How does a small helical protein grip a surface made largely of loops, where exposed glycine backbone and aromatic rings lie among charged side chains? Covering nonpolar surface can pay, but any polar group stripped of water needs a new partner. Our site poses this problem on an SGNH hydrolase-type esterase domain-containing protein from Actinomycetes.

The target sequence, possibly one domain of that protein: MYGTLLALTPSRYGGVVSEPRDLPVCIIGDSFVAGYGDETGRGWTAHLVEEGAGVGLSLHTTVAGIGGDTSEMILARWDEVDRRRAAFPTTAVIAEFGVNDVMEHEGALRVEEAGTVAALRGMIARAPEGRFLVVGPPPVVWEEVNERIAARAAAIAAVCSEAGVPFVPTFDSLRPGGAWMREVTAGDGAHPGRAGYEEFARVVSGPVLEWLGSLPDEEPG

The starting design, an 86-residue minibinder: GLKEEIDKLFDEFEEVYEELKADKNNPDLQFDLLLLIFRIQNLIREYKEENGLSDDDEDIKEFYKKMRKIKKKRKDLFKEIREENK

Modelled complex:
């Protein structure tokens, strides 16, 4: 813990100044990764980068959010992750998905639970071993959809636990009436504005940055 | 191709829009309209990139005009839904 912080935070006393650690990161997901609804254009991913700098991590992110993407669609375009990693083999990968899976289209869920599980296992099989983390789906305004989100988040978490992949939940932290739920409710029912994405970032940045800082192979030539 | 697919999605928006007007508190229909906006926006970007087009292209300008129209239609309908639920 402190050793990780020491690796992330430059020392100013004792005559030695540690350089910030450069860390390539590919963040793939849906509209929440894209930051849709945030009038500033930052979303939660820009806040993660800013927080990283404060703990000695210079994150070089590729933000690959596509509004409306299900888990299956994200897996289908996993070549985007592969191309980034071909250029920078130490790239850490973060995925966020699940809300789109549980939305109904023409009387059926866009992706059933078994489909989400299969897609996630596909991502895990293609992701760099020990360098993949999943961020859980957040709540929306519709309670019946939230029941589906909570169940799907549990299924995602279970697969991650089975595979030894870190999972950072967001649903329970964002569900109480903070900025996320206020802005989602005042807006389109699914996407917050600036303050909601700041709250999302506050929920995820600690665990995500702790994980990123712990990655063992970040000292290539 | 992508142009035809984009046109089809604009038509689908109009169909879902009318369905929602008849079943205004259906959360999946509300989300479907938002999804269609995302899908169209994504395909327009892809069409533009694959063909090396700029924002000055006549097809791109027409697509953006249609996008502004459907975004306004959705915004106005959601405002109506919220006011009716007061």
């Amino acid at each position: 813990m402190y050793g990780t912080l020491l690796a992330l935070t430059p020392s100013r006393y004792g005559g030695v100044v540690s350089e910030p650690r450069d860390l390539p990161v590919c963040i793939i997901g849906d509209s929440f990764v894209a930051g849709y609804g945030d009038e500033t254009g930052r979303g939660w991913t820009a806040h993660l980068v800013e927080e990283g700098a404060g703990v000695g991590l210079s994150l070089h992110t590729t933000v690959a959010g596509i509004g409306g993407d299900t888990s299956e669609m994200i897996l289908a375009r996993w070549d985007e992750v592969d191309r980034r990693r071909a250029a920078f083999p130490t790239t850490a990968v973060i995925a966020e998905f699940g809300v789109n899976d549980v939305m109904e289209h023409e009387g059926a869920l866009r992706v059933e639970e078994a489909g989400t599980v299969a897609a996630l296992r596909g991502m895990i099989a293609r992701a760099p071993e020990g360098r993949f983390l999943v961020v859980g789906p957040p709540p929306v305004v519709w309670e019946e959809v939230n029941e589906r989100i909570a169940a799907r988040a549990a299924a995602i978490a279970a697969v991650c636990s089975e595979a030894g992949v870190p999972f950072v939940p967001t649903f329970d932290s964002l569900r109480p009436g903070g900025a996320w739920m206020r802005e989602v409710t005042a807006g389109d029912g699914a996407h917050p504005g600036r303050a909601g994405y700041e709250e999302f970032a506050r929920v995820v940045s600690g665990p995500v940055l702790e994980w990123l800082g712990s990655l063992p192979d970040e000292e290539p030539g | 191709g992508l142009k035809e697919e984009i046109d089809k999605l604009f038509d689908e928006f109009e169909e879902v829009y009318e369905e929602l007007k008849a079943d205004k508190n259906n959360p999946d229909l509300q989300f479907d309209l938002l999804l269609l906006i995302f899908r169209i926006q994504n395909l327009i970007r892809e069409y533009k990139e694959e063909n090396g087009l700029s924002d000055d292209d006549e097809d791109i300008k027409e697509f953006y005009k249609k996008m502004r129209k459907i975004k306004k239609k959705r915004k106005d309908l959601f405002k109506e839904i919220r006011e009716e639920n007061k």

Every structure and binding outcome here is computed rather than measured. Each round mutates the binder, beginning from the best design so far.

## Round 1: Position 31

Problem: With lysine in place of Phe31, is the binder predicted to bind the target worse?

Solution: No, far better. On the binder's second helix, phenylalanine lies against the target's Asn100, Met103, Trp142 and Ala190. Lysine keeps the Met103 and Trp142 contacts and adds a salt bridge to the target's Glu144. Its hydrocarbon stem and charged tip plausibly suit a greasy patch with an acidic edge. Elsewhere, a few packing contacts lapse, and the binder's Arg74 engages the target's Tyr36 and Asp188. We carry Lys31 forward.

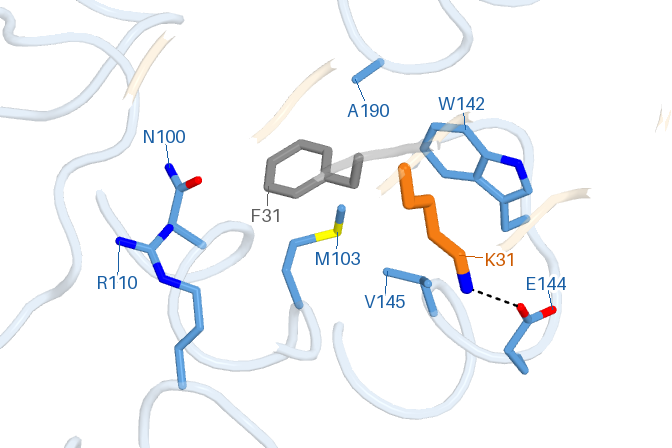
Lysine in place of Phe31, with the old side chain gray, the new one orange, and target residues, including Met103, Trp142 and Glu144, blue. Each close-up shows one of several predicted models, with close polar atoms joined by dashes; the text goes by what most predictions agree on, which may be fewer bonds.

## Round 2: Position 32

Problem: Describe how the variant with histidine in place of Asp32 binds compared with the best design so far.

Solution: It is predicted to bind about equally. Neither side chain makes lasting contact with the target from this second-helix position, which may be why removing the charge matters little. Asp32 stays.

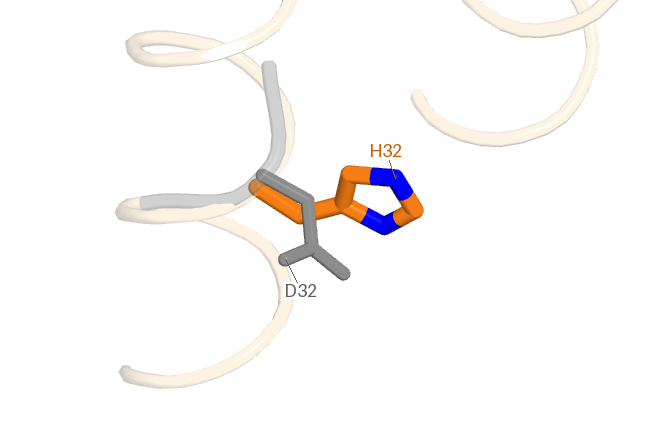
Histidine in place of Asp32, with no target residue near enough to draw.

## Round 3: Positions 35 and 74

Problem: True or false: asparagine in place of Leu35, with lysine in place of Arg74, strengthens binding.

Solution: False; predicted binding is essentially unchanged. Leu35 rests against the target's Arg110, whereas asparagine only grazes its Met103 and Glu104. On the binder's third helix, lysine reproduces arginine's hydrogen bond to the target's Tyr36 and salbridge-forming charge opposite Asp188, preserving both interactions. We keep neither mutation.

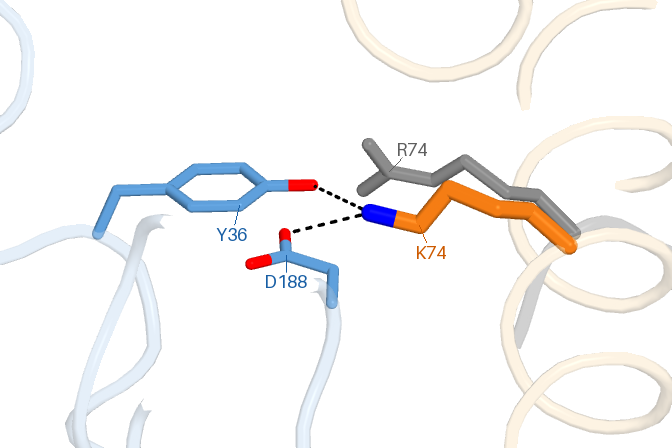
Lysine in place of Arg74, beside the target's Tyr36 and Asp188.

## Round 4: Positions 19 and 38

Problem: What is the predicted effect on binding of lysine in place of Glu19 and methionine in place of Phe38?

Solution: Negative, strongly so. Glu19, on the first helix, has no regular target partner, while Phe38, on the second, sits against the target's Tyr36, Gly67, Gly68 and His191. The variant cannot be placed reliably on the target, so its contacts are unknown, and this round alone cannot separate the mutations. Both are dropped.

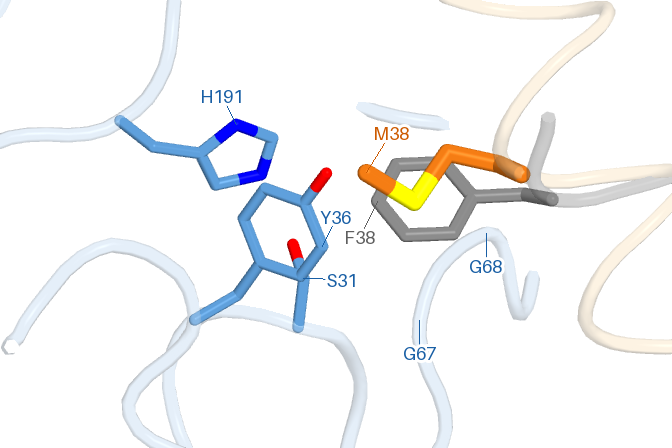
Methionine in place of Phe38, with the target's Ser31, Tyr36, Gly67, Gly68 and His191.

## Round 5: Position 38

Problem: With only methionine in place of Phe38, is the binder expected to bind worse?

Solution: Yes, far worse, so this mutation suffices for a large loss. Again no trustworthy binding arrangement emerges. We may infer that, in this design, a flat, rigid ring covers the target's glycine backbone and His191 better than a flexible chain does. Phe38 stays.

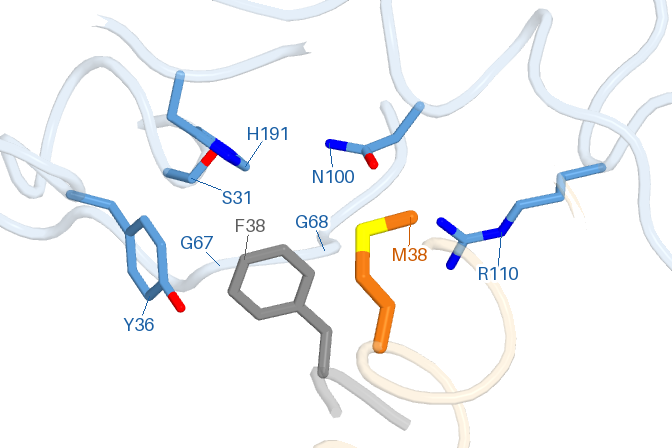
Methionine in place of Phe38, amid target residues including Tyr36, Gly67, Gly68 and His191.

## Round 6: Position 50

Problem: Describe how serine in place of Glu50 leaves binding, compared with the best design so far.

Solution: Modelled binding is much the same. Neither residue engages the target steadily from this spot on the second helix. The target's Asp188 trades packing against the binder's Leu34 for packing against its Arg74. We retain Glu50.

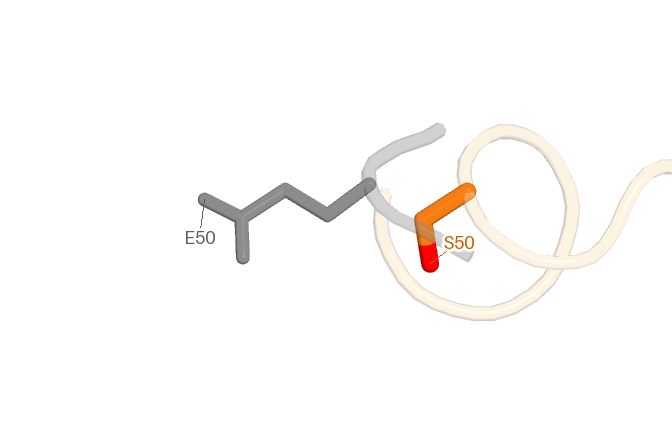
Serine in place of Glu50, with no target residue within drawing range.

## Round 7: Positions 31 and 35

Problem: True or false: histidine in place of Lys31, with tryptophan in place of Leu35, strengthens binding.

Solution: False; predicted binding gets much weaker. Histidine still touches the target's Met103 but loses Trp142 and the Glu144 salt bridge. Tryptophan keeps leucine's contact with the target's Arg110 and adds His105. The binder shifts, making and breaking contacts elsewhere. The lost charge, the added bulk or both could be responsible, and we discard the pair.

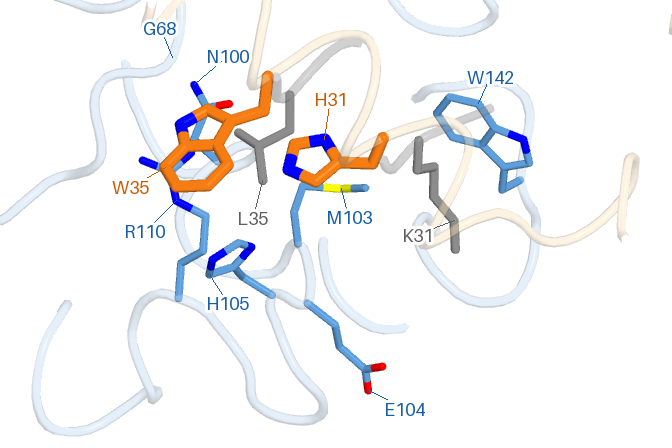
Histidine in place of Lys31 and tryptophan in place of Leu35, near the target's Met103, His105, Arg110 and Trp142.

## Round 8: Position 38

Problem: What is the computed effect on binding of tyrosine in place of Phe38?

Solution: Negative, by a wide margin. Tyrosine still meets the target's Gly67, Gly68 and His191, even hydrogen bonding to His191, but loses Tyr36. The binder's Asn42 also loses its hydrogen bond to the Gly67 backbone, although its Arg45 gains a salt bridge to the target's Asp69. Accommodating the hydroxyl probably disturbs a close fit, so a new hydrogen bond need not be a net gain. Phe38 stays.

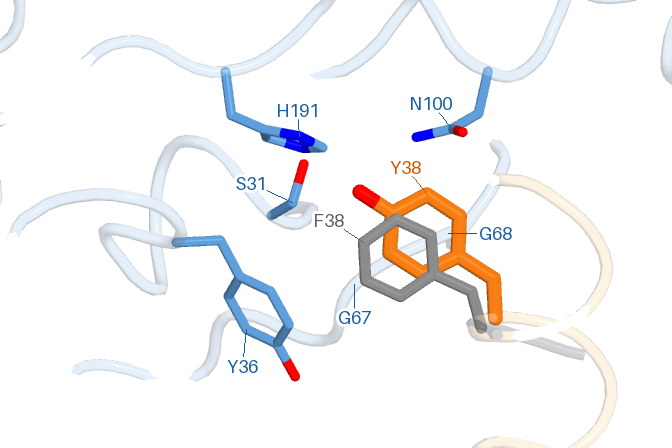
Tyrosine in place of Phe38, with target residues including Tyr36, Gly67, Gly68 and His191.

## Round 9: Positions 41 and 79

Problem: With glutamate in place of Gln41 and glutamine in place of Lys79, is the binder predicted to bind worse?

Solution: No, better. On the second helix, Gln41 has no lasting target contact, and glutamate just brushes the target's Tyr36. Position 79, on the third helix, lacks a steady partner before and after, and the binder's Leu34 loses touch with the target's Asp188. These contacts do not explain the gain, and neither mutation can take sole credit. Both go forward.

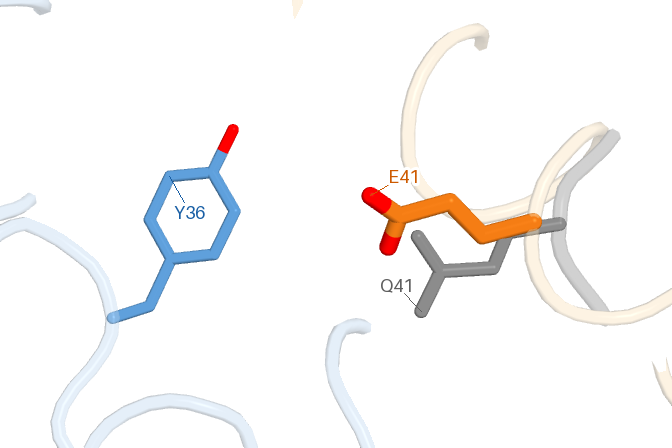
Glutamate in place of Gln41, beside the target's Tyr36.

## Round 10: Position 74

Problem: Describe how the variant with glutamine in place of Arg74 binds compared with the best design so far.

Solution: It is predicted to bind more tightly. Arginine's hydrogen bond to the target's Tyr36 and salt bridge to Asp188 disappear, and glutamine forms no stable replacement. Meanwhile, the binder's Leu34 settles back against Asp188. Perhaps the polar contacts hardly repay the cost of dehydrating and immobilizing a long, charged side chain. We carry Gln74 forward.

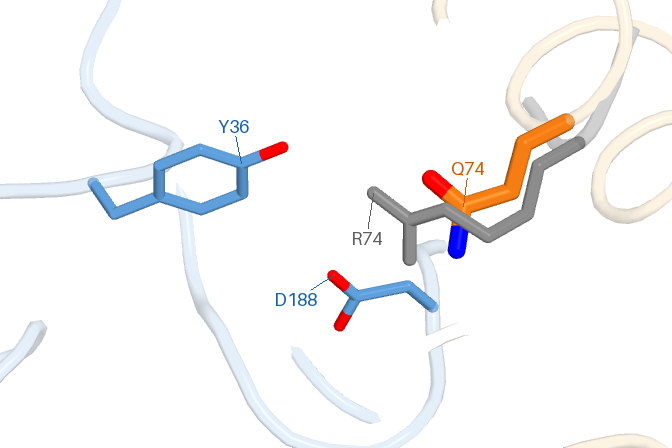
Glutamine in place of Arg74, near the target's Tyr36 and Asp188.

## Round 11: Positions 31 and 38

Problem: True or false: tyrosine in place of Lys31, with methionine in place of Phe38, strengthens binding.

Solution: False; computed binding is essentially unchanged. Tyrosine gives up the salt bridge to the target's Glu144, but hydrogen bonds to its Asn100 and lies against Asn100, Met103, Trp142 and Ala190. Methionine keeps the target's Tyr36, Gly67 and His191 while losing Ser31 and Gly68. The binder shifts, bringing its Pro27 against the target's Trp142 and Val145. That repositioning may offset methionine's earlier penalty. Neither mutation is adopted.

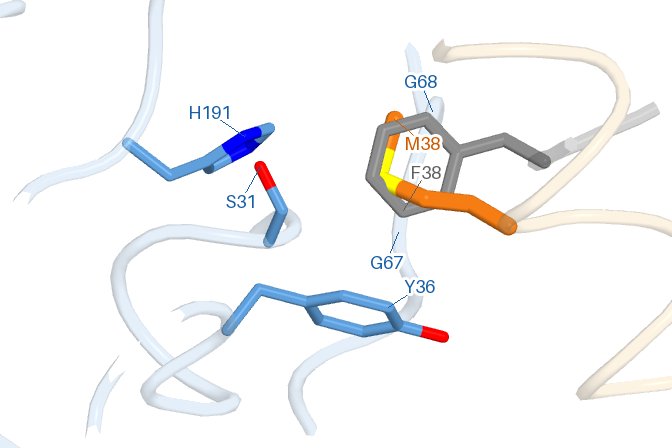
Methionine in place of Phe38, among the target's Ser31, Tyr36, Gly67, Gly68 and His191.

## Round 12: Positions 32 and 38

Problem: What is the predicted effect on binding of histidine in place of Asp32 and methionine in place of Phe38?

Solution: Negative, and markedly. Position 32 still has no consistent partner. Methionine retains the target's Tyr36, Gly67, Gly68 and His191, losing only Ser31. Earlier rounds point to methionine as the likelier cause: touching similar neighbors need not mean fitting them equally well. Both mutations are dropped.

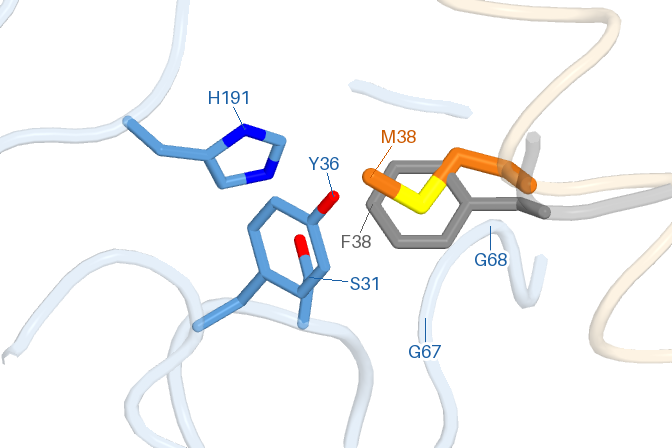
Methionine in place of Phe38, shown with the target's Ser31, Tyr36, Gly67, Gly68 and His191.

## Round 13: Position 31

Problem: With only tyrosine in place of Lys31, is the binder expected to bind worse?

Solution: Yes, far worse. Tyrosine hydrogen bonds to the target's Asn100 and touches Met103, but forfeits lysine's contacts with Trp142 and Glu144. The binder moves, and despite new contacts elsewhere, its Leu34 leaves the target's His191 and its Leu35 leaves His105. With Phe38 present, a ring at position 31 may keep the helix from seating well. Lys31 stays.

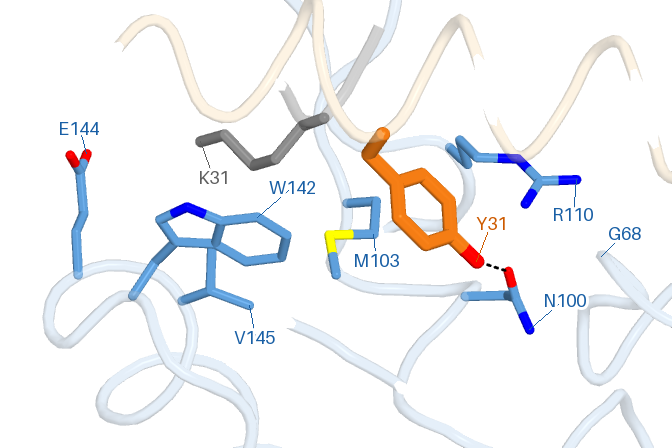
Tyrosine in place of Lys31, near target residues including Asn100, Met103, Trp142 and Glu144.

## Round 14: Positions 31 and 44

Problem: Describe how the variant with tyrosine in place of Lys31 and threonine in place of Ile44 compares with the best design so far.

Solution: It is predicted to bind more weakly. Tyrosine again trades the salt bridge with the target's Glu144 for a hydrogen bond to Asn100, this time reaching Trp142 and Ala190 as well as Met103. The binder's Leu34 and Leu35 again lose their histidine contacts. Neither residue at position 44, on the second helix, steadily touches the target, so how threonine might soften the loss is unclear. We keep neither mutation.

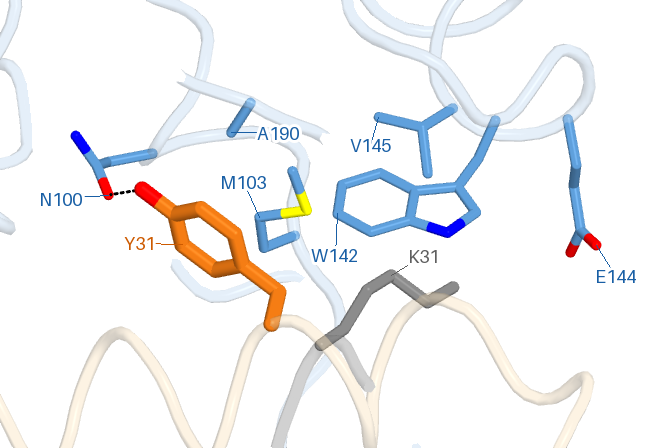
Tyrosine in place of Lys31, with target residues including Asn100, Trp142, Glu144 and Ala190.

## Round 15: Positions 34 and 42

Problem: True or false: proline in place of Leu34, with histidine in place of Asn42, strengthens binding.

Solution: False; predicted binding gets far weaker. Leu34 nestles against the target's Asp188 and His191, and Asn42 hydrogen bonds to the target's Gly67 backbone. The variant's placement is too uncertain to assign new contacts. Proline lacks a backbone amide hydrogen and may distort the second helix, while histidine may spoil the hydrogen bond. We cannot separate these effects, and both mutations are discarded.

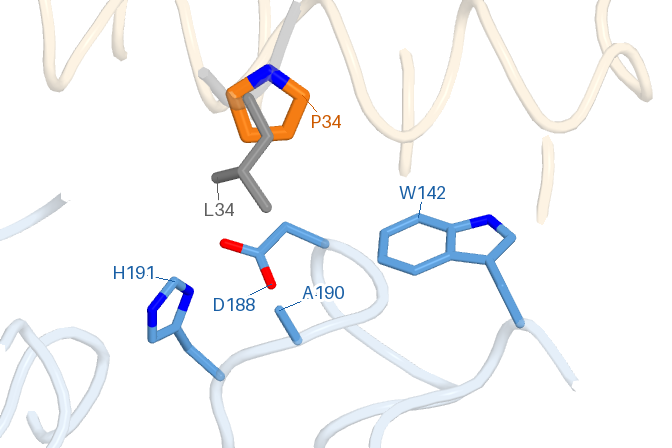
Proline in place of Leu34, with the variant overlaid on the earlier design's position beside the target's Trp142, Asp188, Ala190 and His191.

## Round 16: Position 38

Problem: What is the predicted effect on binding of methionine in place of Phe38 alone, now that the binder carries Glu41, Gln74 and Gln79?

Solution: Negative, and the loss is large. Methionine reaches the target's Gly67, Gly68 and His191 but misses Ser31 and Tyr36, and the binder's Leu35 parts from the target's His105. With Lys31 present, the broader ring appears to fill this site better. Phe38 stays.

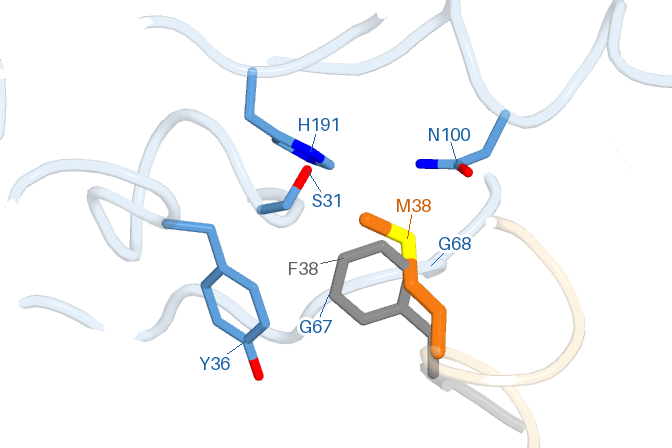
Methionine in place of Phe38, near target residues including Ser31, Tyr36, Gly67 and His191.

## What the target wants

The best design overall has lysine in place of Phe31, glutamate in place of Gln41, and glutamine in place of both Arg74 and Lys79. It is predicted to bind far better than the starting design, with a confidently modelled interface.

Its sequence: GLKEEIDKLFDEFEEVYEELKADKNNPDLQKDLLLLIFRIENLIREYKEENGLSDDDEDIKEFYKKMRKIKKKQKDLFQEIREENK

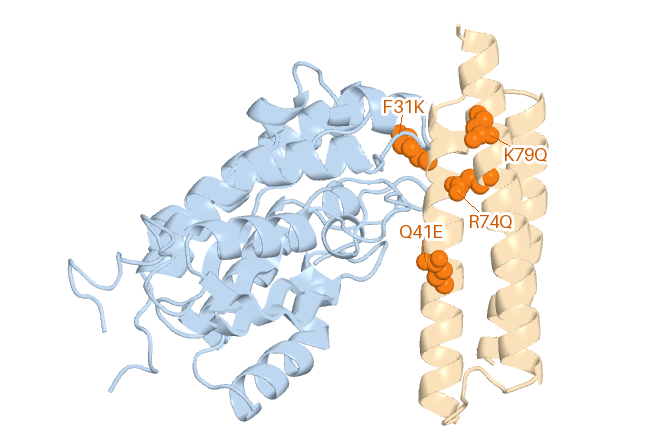
The whole final complex, with the target pale blue, the binder pale orange, and side chains that differ from the start as orange spheres.

The predictions favor an interface carried by the binder's second helix. Position 31 does best with lysine, which lies along the target's Met103 and Trp142 and pairs with Glu144. Position 38 does best with phenylalanine, whose plain ring meets the target's Ser31, Tyr36, Gly67, Gly68 and His191. The binder's Leu34 and Leu35 supply nonpolar packing and its Asn42 a hydrogen bond to target backbone, though none is tested alone.

At the margins, the predictions favor neutral glutamine over arginine at binder position 74, and Glu41 with Gln79 as a pair. They argue against methionine or tyrosine alone at 38, tyrosine alone at 31, His31 with Trp35, and Pro34 with His42. Because Tyr31 and Met38 break even together while each is costly alone, those two binder positions are best chosen jointly.